Nanobody substitutions against a clostridial ribonuclease H

The target is ribonuclease H from Clostridia: MKVNIYLETDKQCQACIQRKYGYVIEIMHHGQIVTREGFGCVVSTYHQCNLQALAEALARFHSSCEICIHTKDTFVASRVLRISDLAAGGFKDTKGNEIKNADEWRKVYQPIDRLKLEVSSSAGTHSYSQWLQEEMIKHGDS

The starting nanobody is: DVQLVESGGGLVQPGGSLRLSCAASESITSFPLMAWYRQGPGEQRELVAVIFSSGYTEYADSVKGRFTISRDNAKNMVYLLMSNLRPEDTAVYYCNRNAGSPWGQGTQVTVSS

Backbone model:
Amino acid sequence: MKVNIYLETDKQCQACIQRKYGYVIEIMHHGQIVTREGFGCVVSTYHQCNLQALAEALARFHSSCEICIHTKDTFVASRVLRISDLAAGGFKDTKGNEIKNADEWRKVYQPIDRLKLEVSSSAGTHSYSQWLQEEMIKHGDS
Amino acid sequence: DVQLVESGGGLVQPGGSLRLSCAASESITSFPLMAWYRQGPGEQRELVAVIFSSGYTEYADSVKGRFTISRDNAKNMVYLLMSNLRPEDTAVYYCNRNAGSPWGQGTQVTVSS
């Protein structure tokens, strides 16, 4: 079974500020389409916000499947493909220091490892980008 | 849950056209997509067409080039324009925001000479 996860944020600047995020989980199974959506806010950097959205989406998974992560955040899209390598290194660099955003990456890794999810990614604007942006405007800070 | 009412079905000859309508009880812009499905006699329900909130559309191979999904956000309506109809298009047609959401009664389309 293949599942698509689509991420968006309201702001793309790099500062650590209050941000909104949203995701769509899209399941295509036996000629049917099912979506599940979620929204939230966080005080974080851009990358941390995308990782928060991803972690929340993955927390809703309960069985093994293939996933494709769609995001404008090319850093997240690229690095998630090597998440098992990051985990094997303890989320630390060669000097023993934690990698940037290690806590966020651990939260993403946990369901991937527990459920043995097969991970791919696609960087750029996606089919739900506009809808997520518009919905984040309607949702107040929560 | 959104309430969905399908209409516009009927009996039509092969090669004919019909326009199906779907009236939603909530704003359709609140959903990331809307879709049309159909279920023929003794068959499982199958996806026919999808319209995303962006306006992007996708179709089942069996209807591509013959069916057009569209929507009117101001009227909370989704449409399926069916042209060049064939006997195998005979089915009950349903609209939905999500296959996991409750289904409406559907609208019967029968293509017969």

All structures and changes in binding described here are computed, not measured.

The first mutant combines L33T in CDR1 with N98H in CDR3 (numbered sequentially along the chain), and predicted affinity falls sharply. In the starting design, binder Leu33 rests against target Ile33, Thr35 and Tyr128, while binder Asn98 touches target Val34 and hydrogen-bonds to the Thr35 backbone. The mutant cannot be placed reliably, so its contacts are unknown. The starting design remains the template, the best design so far.

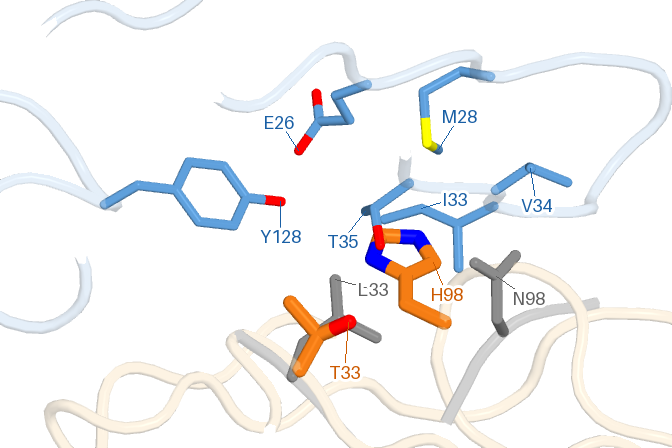
L33T and N98H laid onto the template's pose near target Ile33, Val34, Thr35 and Tyr128, with old side chains gray, new ones orange and target residues blue. Throughout, dashed lines are the polar contacts of just the one model drawn; the text follows the consensus of the predictions, so the two can differ.

With S53Q and S54T in CDR2, the modelled interaction gets much weaker. Binder Ser53 lies against target Trp131, and binder Ser54 grazes target Ser127 and Gln130. Larger side chains may crowd this spot, but the mutant has no dependable pose to confirm it.

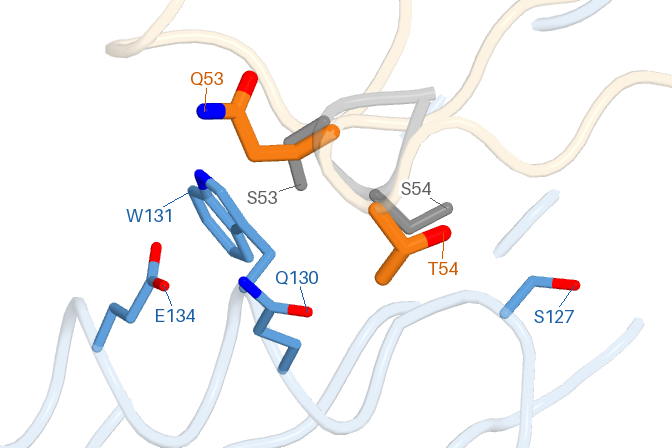
S53Q and S54T with target Ser127, Gln130, Trp131 and Glu134.

Pairing L33H with N98M lowers predicted affinity greatly, and the binding geometry is again uncertain. Histidine is more polar than leucine, and methionine cannot reproduce asparagine's hydrogen bond to the target Thr35 backbone. Either substitution could be responsible.

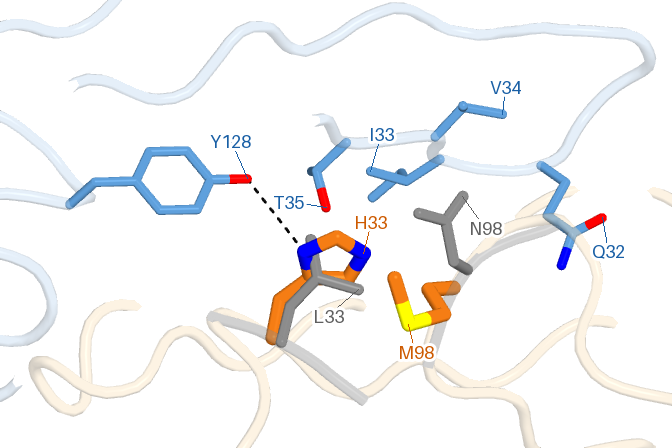
L33H and N98M with target Ile33, Val34, Thr35 and Tyr128.

The mutant carrying T29Y and S53M has a weaker modelled interaction. Binder Met53 reaches target Glu134 as well as Trp131, and binder Trp103 meets target Gln32. However, binder residues 29 and 31 lose their backbone hydrogen bonds to target Trp131, binder Leu33 leaves target Thr35, and binder Arg97 loses its salt bridge to target Glu37. The added bulk probably displaces CDR1.

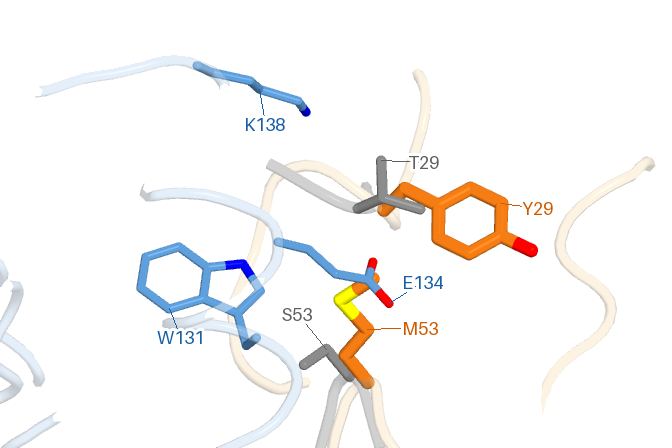
T29Y and S53M with target Trp131, Glu134 and Lys138.

G100D in CDR3 raises predicted affinity greatly. Glycine only brushes target Val34, whereas aspartate packs against it and forms a salt bridge with target Arg36. Hydrogen bonds also appear between binder Asn98 and target Thr35, and between the binder Arg45 backbone and target Gln32. Pairing opposite charges where there was no side chain is the likely source of the gain. This mutant becomes the template.

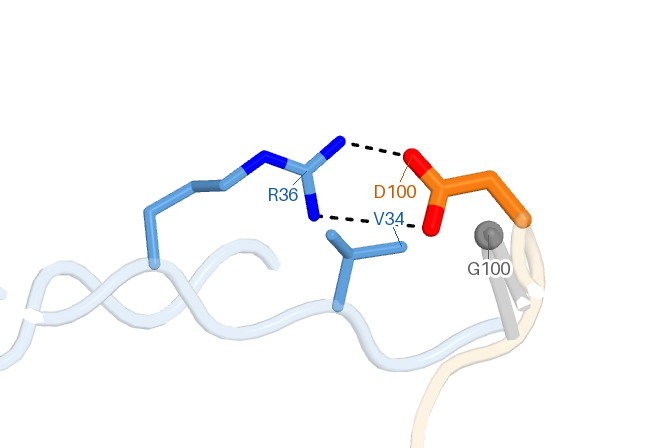
G100D with target Val34 and Arg36.

After S54D, predicted affinity is about the same. The binder trades a glancing contact with target Ser127 for packing against Gln130, but the new charge forms no salt bridge. The template keeps serine.

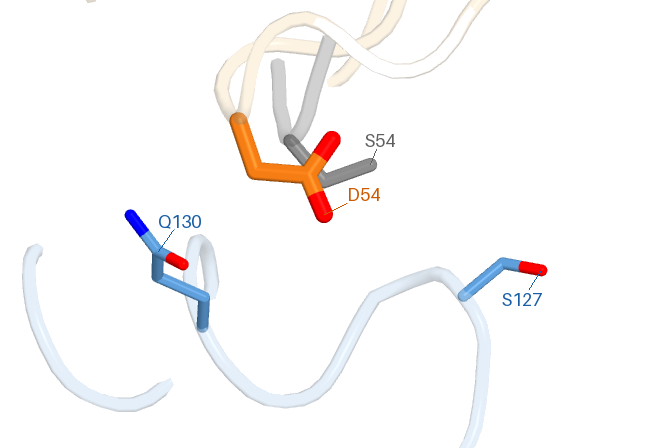
S54D with target Ser127 and Gln130.

S53G and Y56G together make the modelled interaction stronger. Binder residue 53 now only skims target Trp131, and residue 56 has no lasting target contact before or after. The binder Arg45 hydrogen bond disappears, as does the packing of binder Leu47 against target Ile33. These contacts do not explain the gain, and neither glycine can be credited alone. Both enter the template.

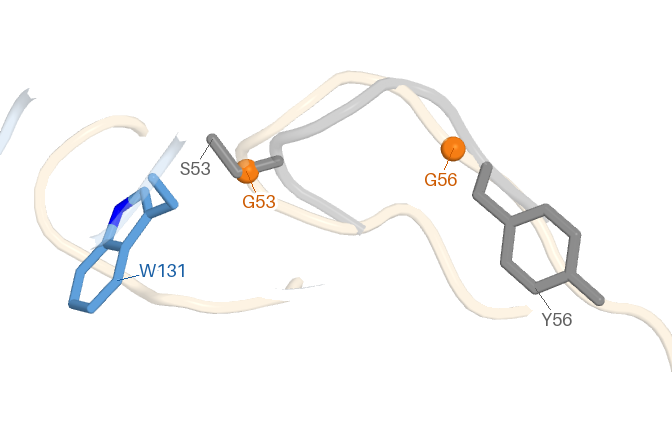
S53G and Y56G with target Trp131.

When P32I joins N98F, predicted affinity drops steeply and no reliable pose emerges. In the template, binder Pro32 nestles among target Thr35, Glu37, Tyr128 and Trp131. Isoleucine lacks the ring that may shape CDR1 there, and phenylalanine cannot supply the hydrogen bonds that binder Asn98 makes to target Thr35.

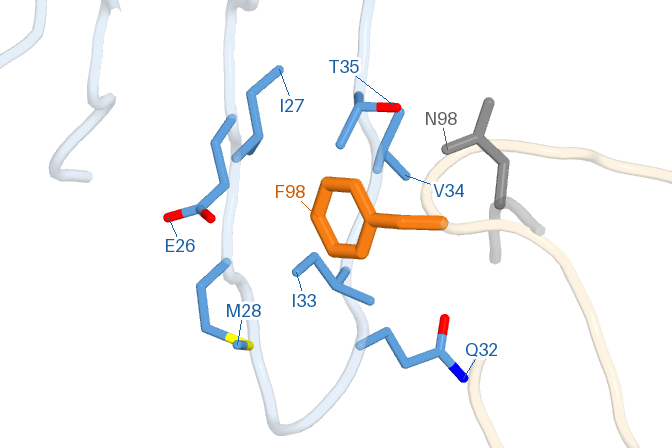
N98F laid onto the template's pose near target Met28, Ile33, Val34 and Thr35.

Predicted affinity rises with S54N and R97H. Binder Asn54 lies against target Gln130, as serine does in the current template, while binder His97 gives up the salt bridge to target Glu37 and makes no steady contact. Binder Leu33 shifts its packing from target Thr35 to Tyr128. The cause of the gain is unclear, but that salt bridge appears dispensable here. Both substitutions are carried forward.

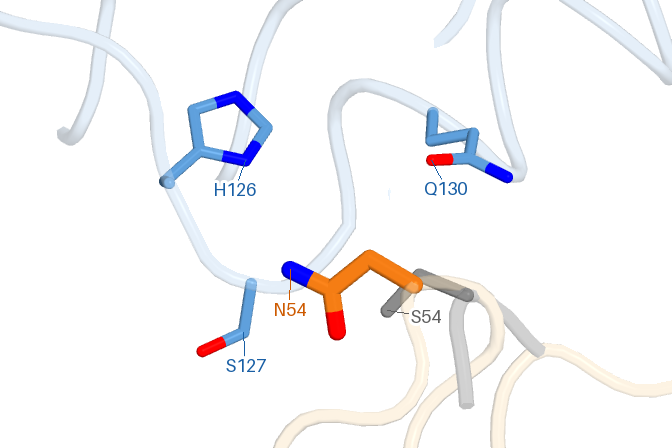
S54N with target His126, Ser127 and Gln130.

N98Y on its own makes the modelled interaction far weaker. Tyrosine touches target Thr35 and hydrogen-bonds to Glu37, but forfeits asparagine's packing against target Val34 and its hydrogen bonds to Thr35. This mutant isolates position 98 and suggests that a short amide suits the target strand, consistent with the losses in the pairs containing histidine, methionine or phenylalanine there.

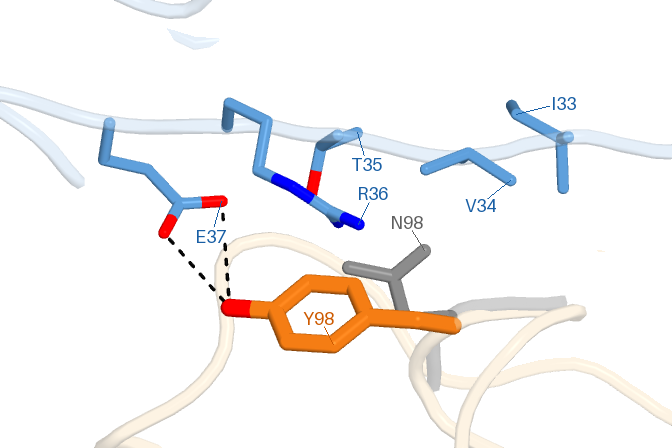
N98Y with target Val34, Thr35 and Glu37.

With F31I in CDR1, predicted affinity falls a long way. The backbone hydrogen bond to target Trp131 survives, but neighbouring binder Pro32 loses contact with target Thr35. That is a small change for so large an effect, so the phenylalanine ring may help hold the loop in shape.

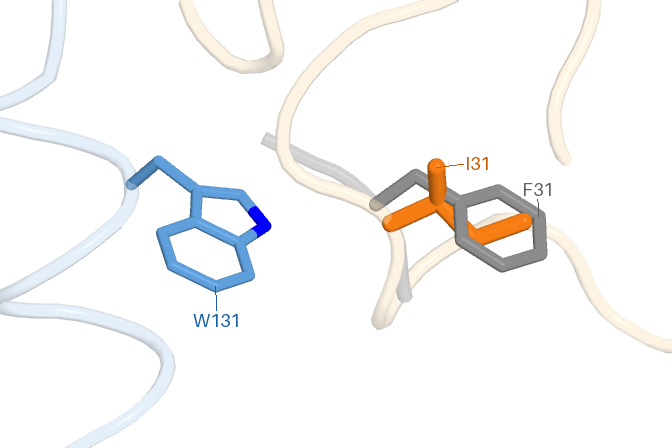
F31I with target Trp131.

T29S leaves the modelled interaction essentially unchanged. Either residue hydrogen-bonds to target Trp131 through its backbone, so threonine's methyl group seems to matter little. The template retains Thr29.

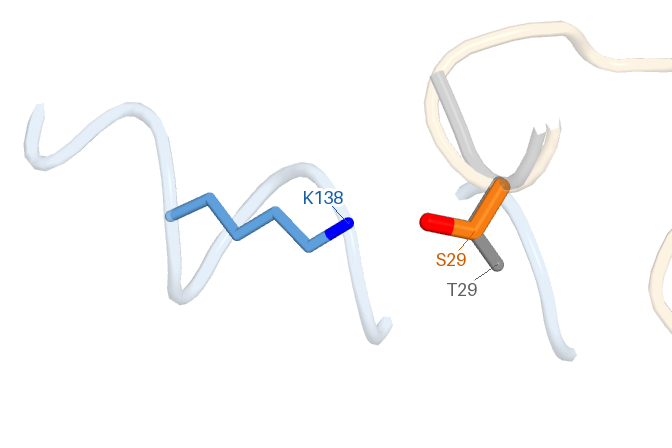
T29S with target Lys138.

Combining S30Y with N54L weakens the modelled interaction. Binder residue 30 stays peripheral, grazing target Trp131 and Lys138 in place of Trp131 and Glu135. Binder Leu54 keeps the contact with target Gln130 and adds Glu134. A hydrophobic side chain may be a poor match for these polar neighbours, though the tyrosine could also contribute.

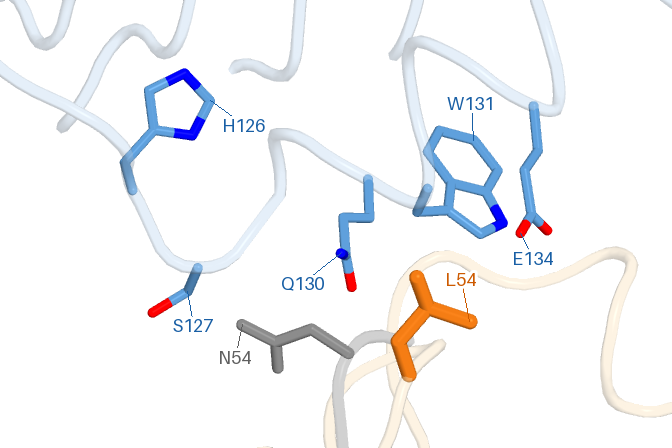
N54L with target Ser127, Gln130, Trp131 and Glu134.

Predicted affinity holds steady with L33I. Like leucine, the binder's new isoleucine sits against target Ile33 and Tyr128, suggesting that this patch accepts either branched hydrocarbon. Leucine stays in the template.

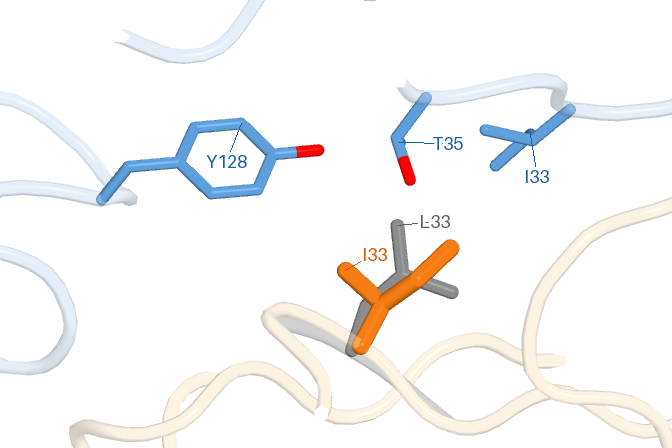
Binder L33I with target Ile33, Thr35 and Tyr128.

S30D makes no appreciable difference to predicted affinity. Where serine made only faint contacts, aspartate forms a salt bridge with target Lys138 but also sits near the negative charge of target Glu135. Attraction and repulsion plausibly cancel, and the substitution is not kept.

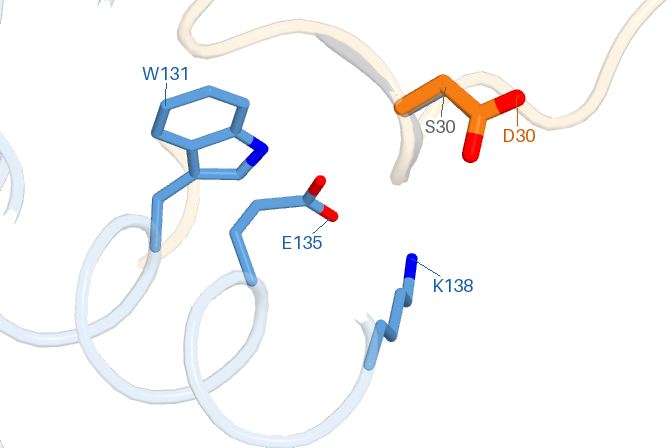
S30D with target Trp131, Glu135 and Lys138.

With F52S and D100Y, the modelled interaction becomes much weaker. Serine abandons the packing of binder Phe52 against target Ser127 and Tyr128, and tyrosine removes the salt bridge to target Arg36. The binder moves, and its Leu33 loses contact with Tyr128. Binder Tyr100 meets target Val24, Thr35, Tyr128 and Trp131 and hydrogen-bonds to Thr35 and Glu37, yet these new contacts apparently fail to compensate.

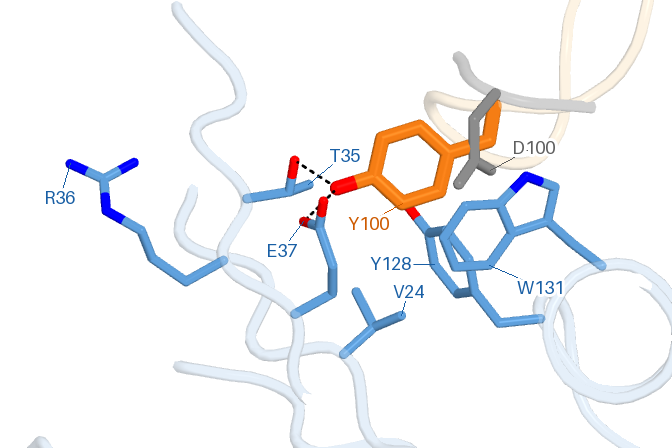
D100Y, with the template laid onto the new pose, near target Thr35, Arg36, Glu37, Tyr128 and Trp131.

The best design carries S53G, S54N, Y56G, R97H and G100D, and has a confidently modelled interface and far higher predicted affinity than the start. Its sequence is: DVQLVESGGGLVQPGGSLRLSCAASESITSFPLMAWYRQGPGEQRELVAVIFGNGGTEYADSVKGRFTISRDNAKNMVYLLMSNLRPEDTAVYYCNHNADSPWGQGTQVTVSS

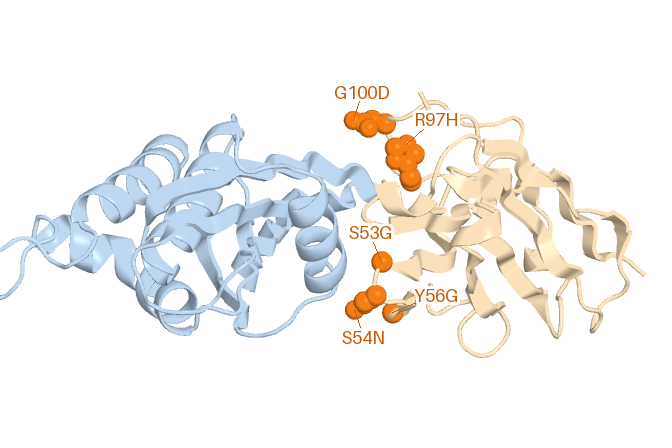
The whole final complex, with the target pale blue, the binder pale orange and side chains that differ from the start as orange spheres.

The predictions favor a binder that follows the target segment from Gly31 to Glu37 while covering the helical residues Tyr128 and Trp131. Along that segment, binder Tyr37, Leu47, Asn98 and Ala99 hydrogen-bond to the target backbone. Of these only position 98 is varied, and it prefers its short amide. Position 100 favors aspartate facing target Arg36, the clearest predicted gain from a single substitution.

Near the helix, the models favor keeping the backbone hydrogen bonds of binder residues 29 and 31 to target Trp131, with threonine or serine at 29, phenylalanine at 31, and leucine or isoleucine at 33. Mutants with paired substitutions suggest, less firmly, keeping binder Pro32 and Phe52, a very small residue at 53 and a small polar one at 54. The predictions disfavor bulk at 53 or 98, and show no benefit from an added charge that lacks a partner or sits beside a like charge.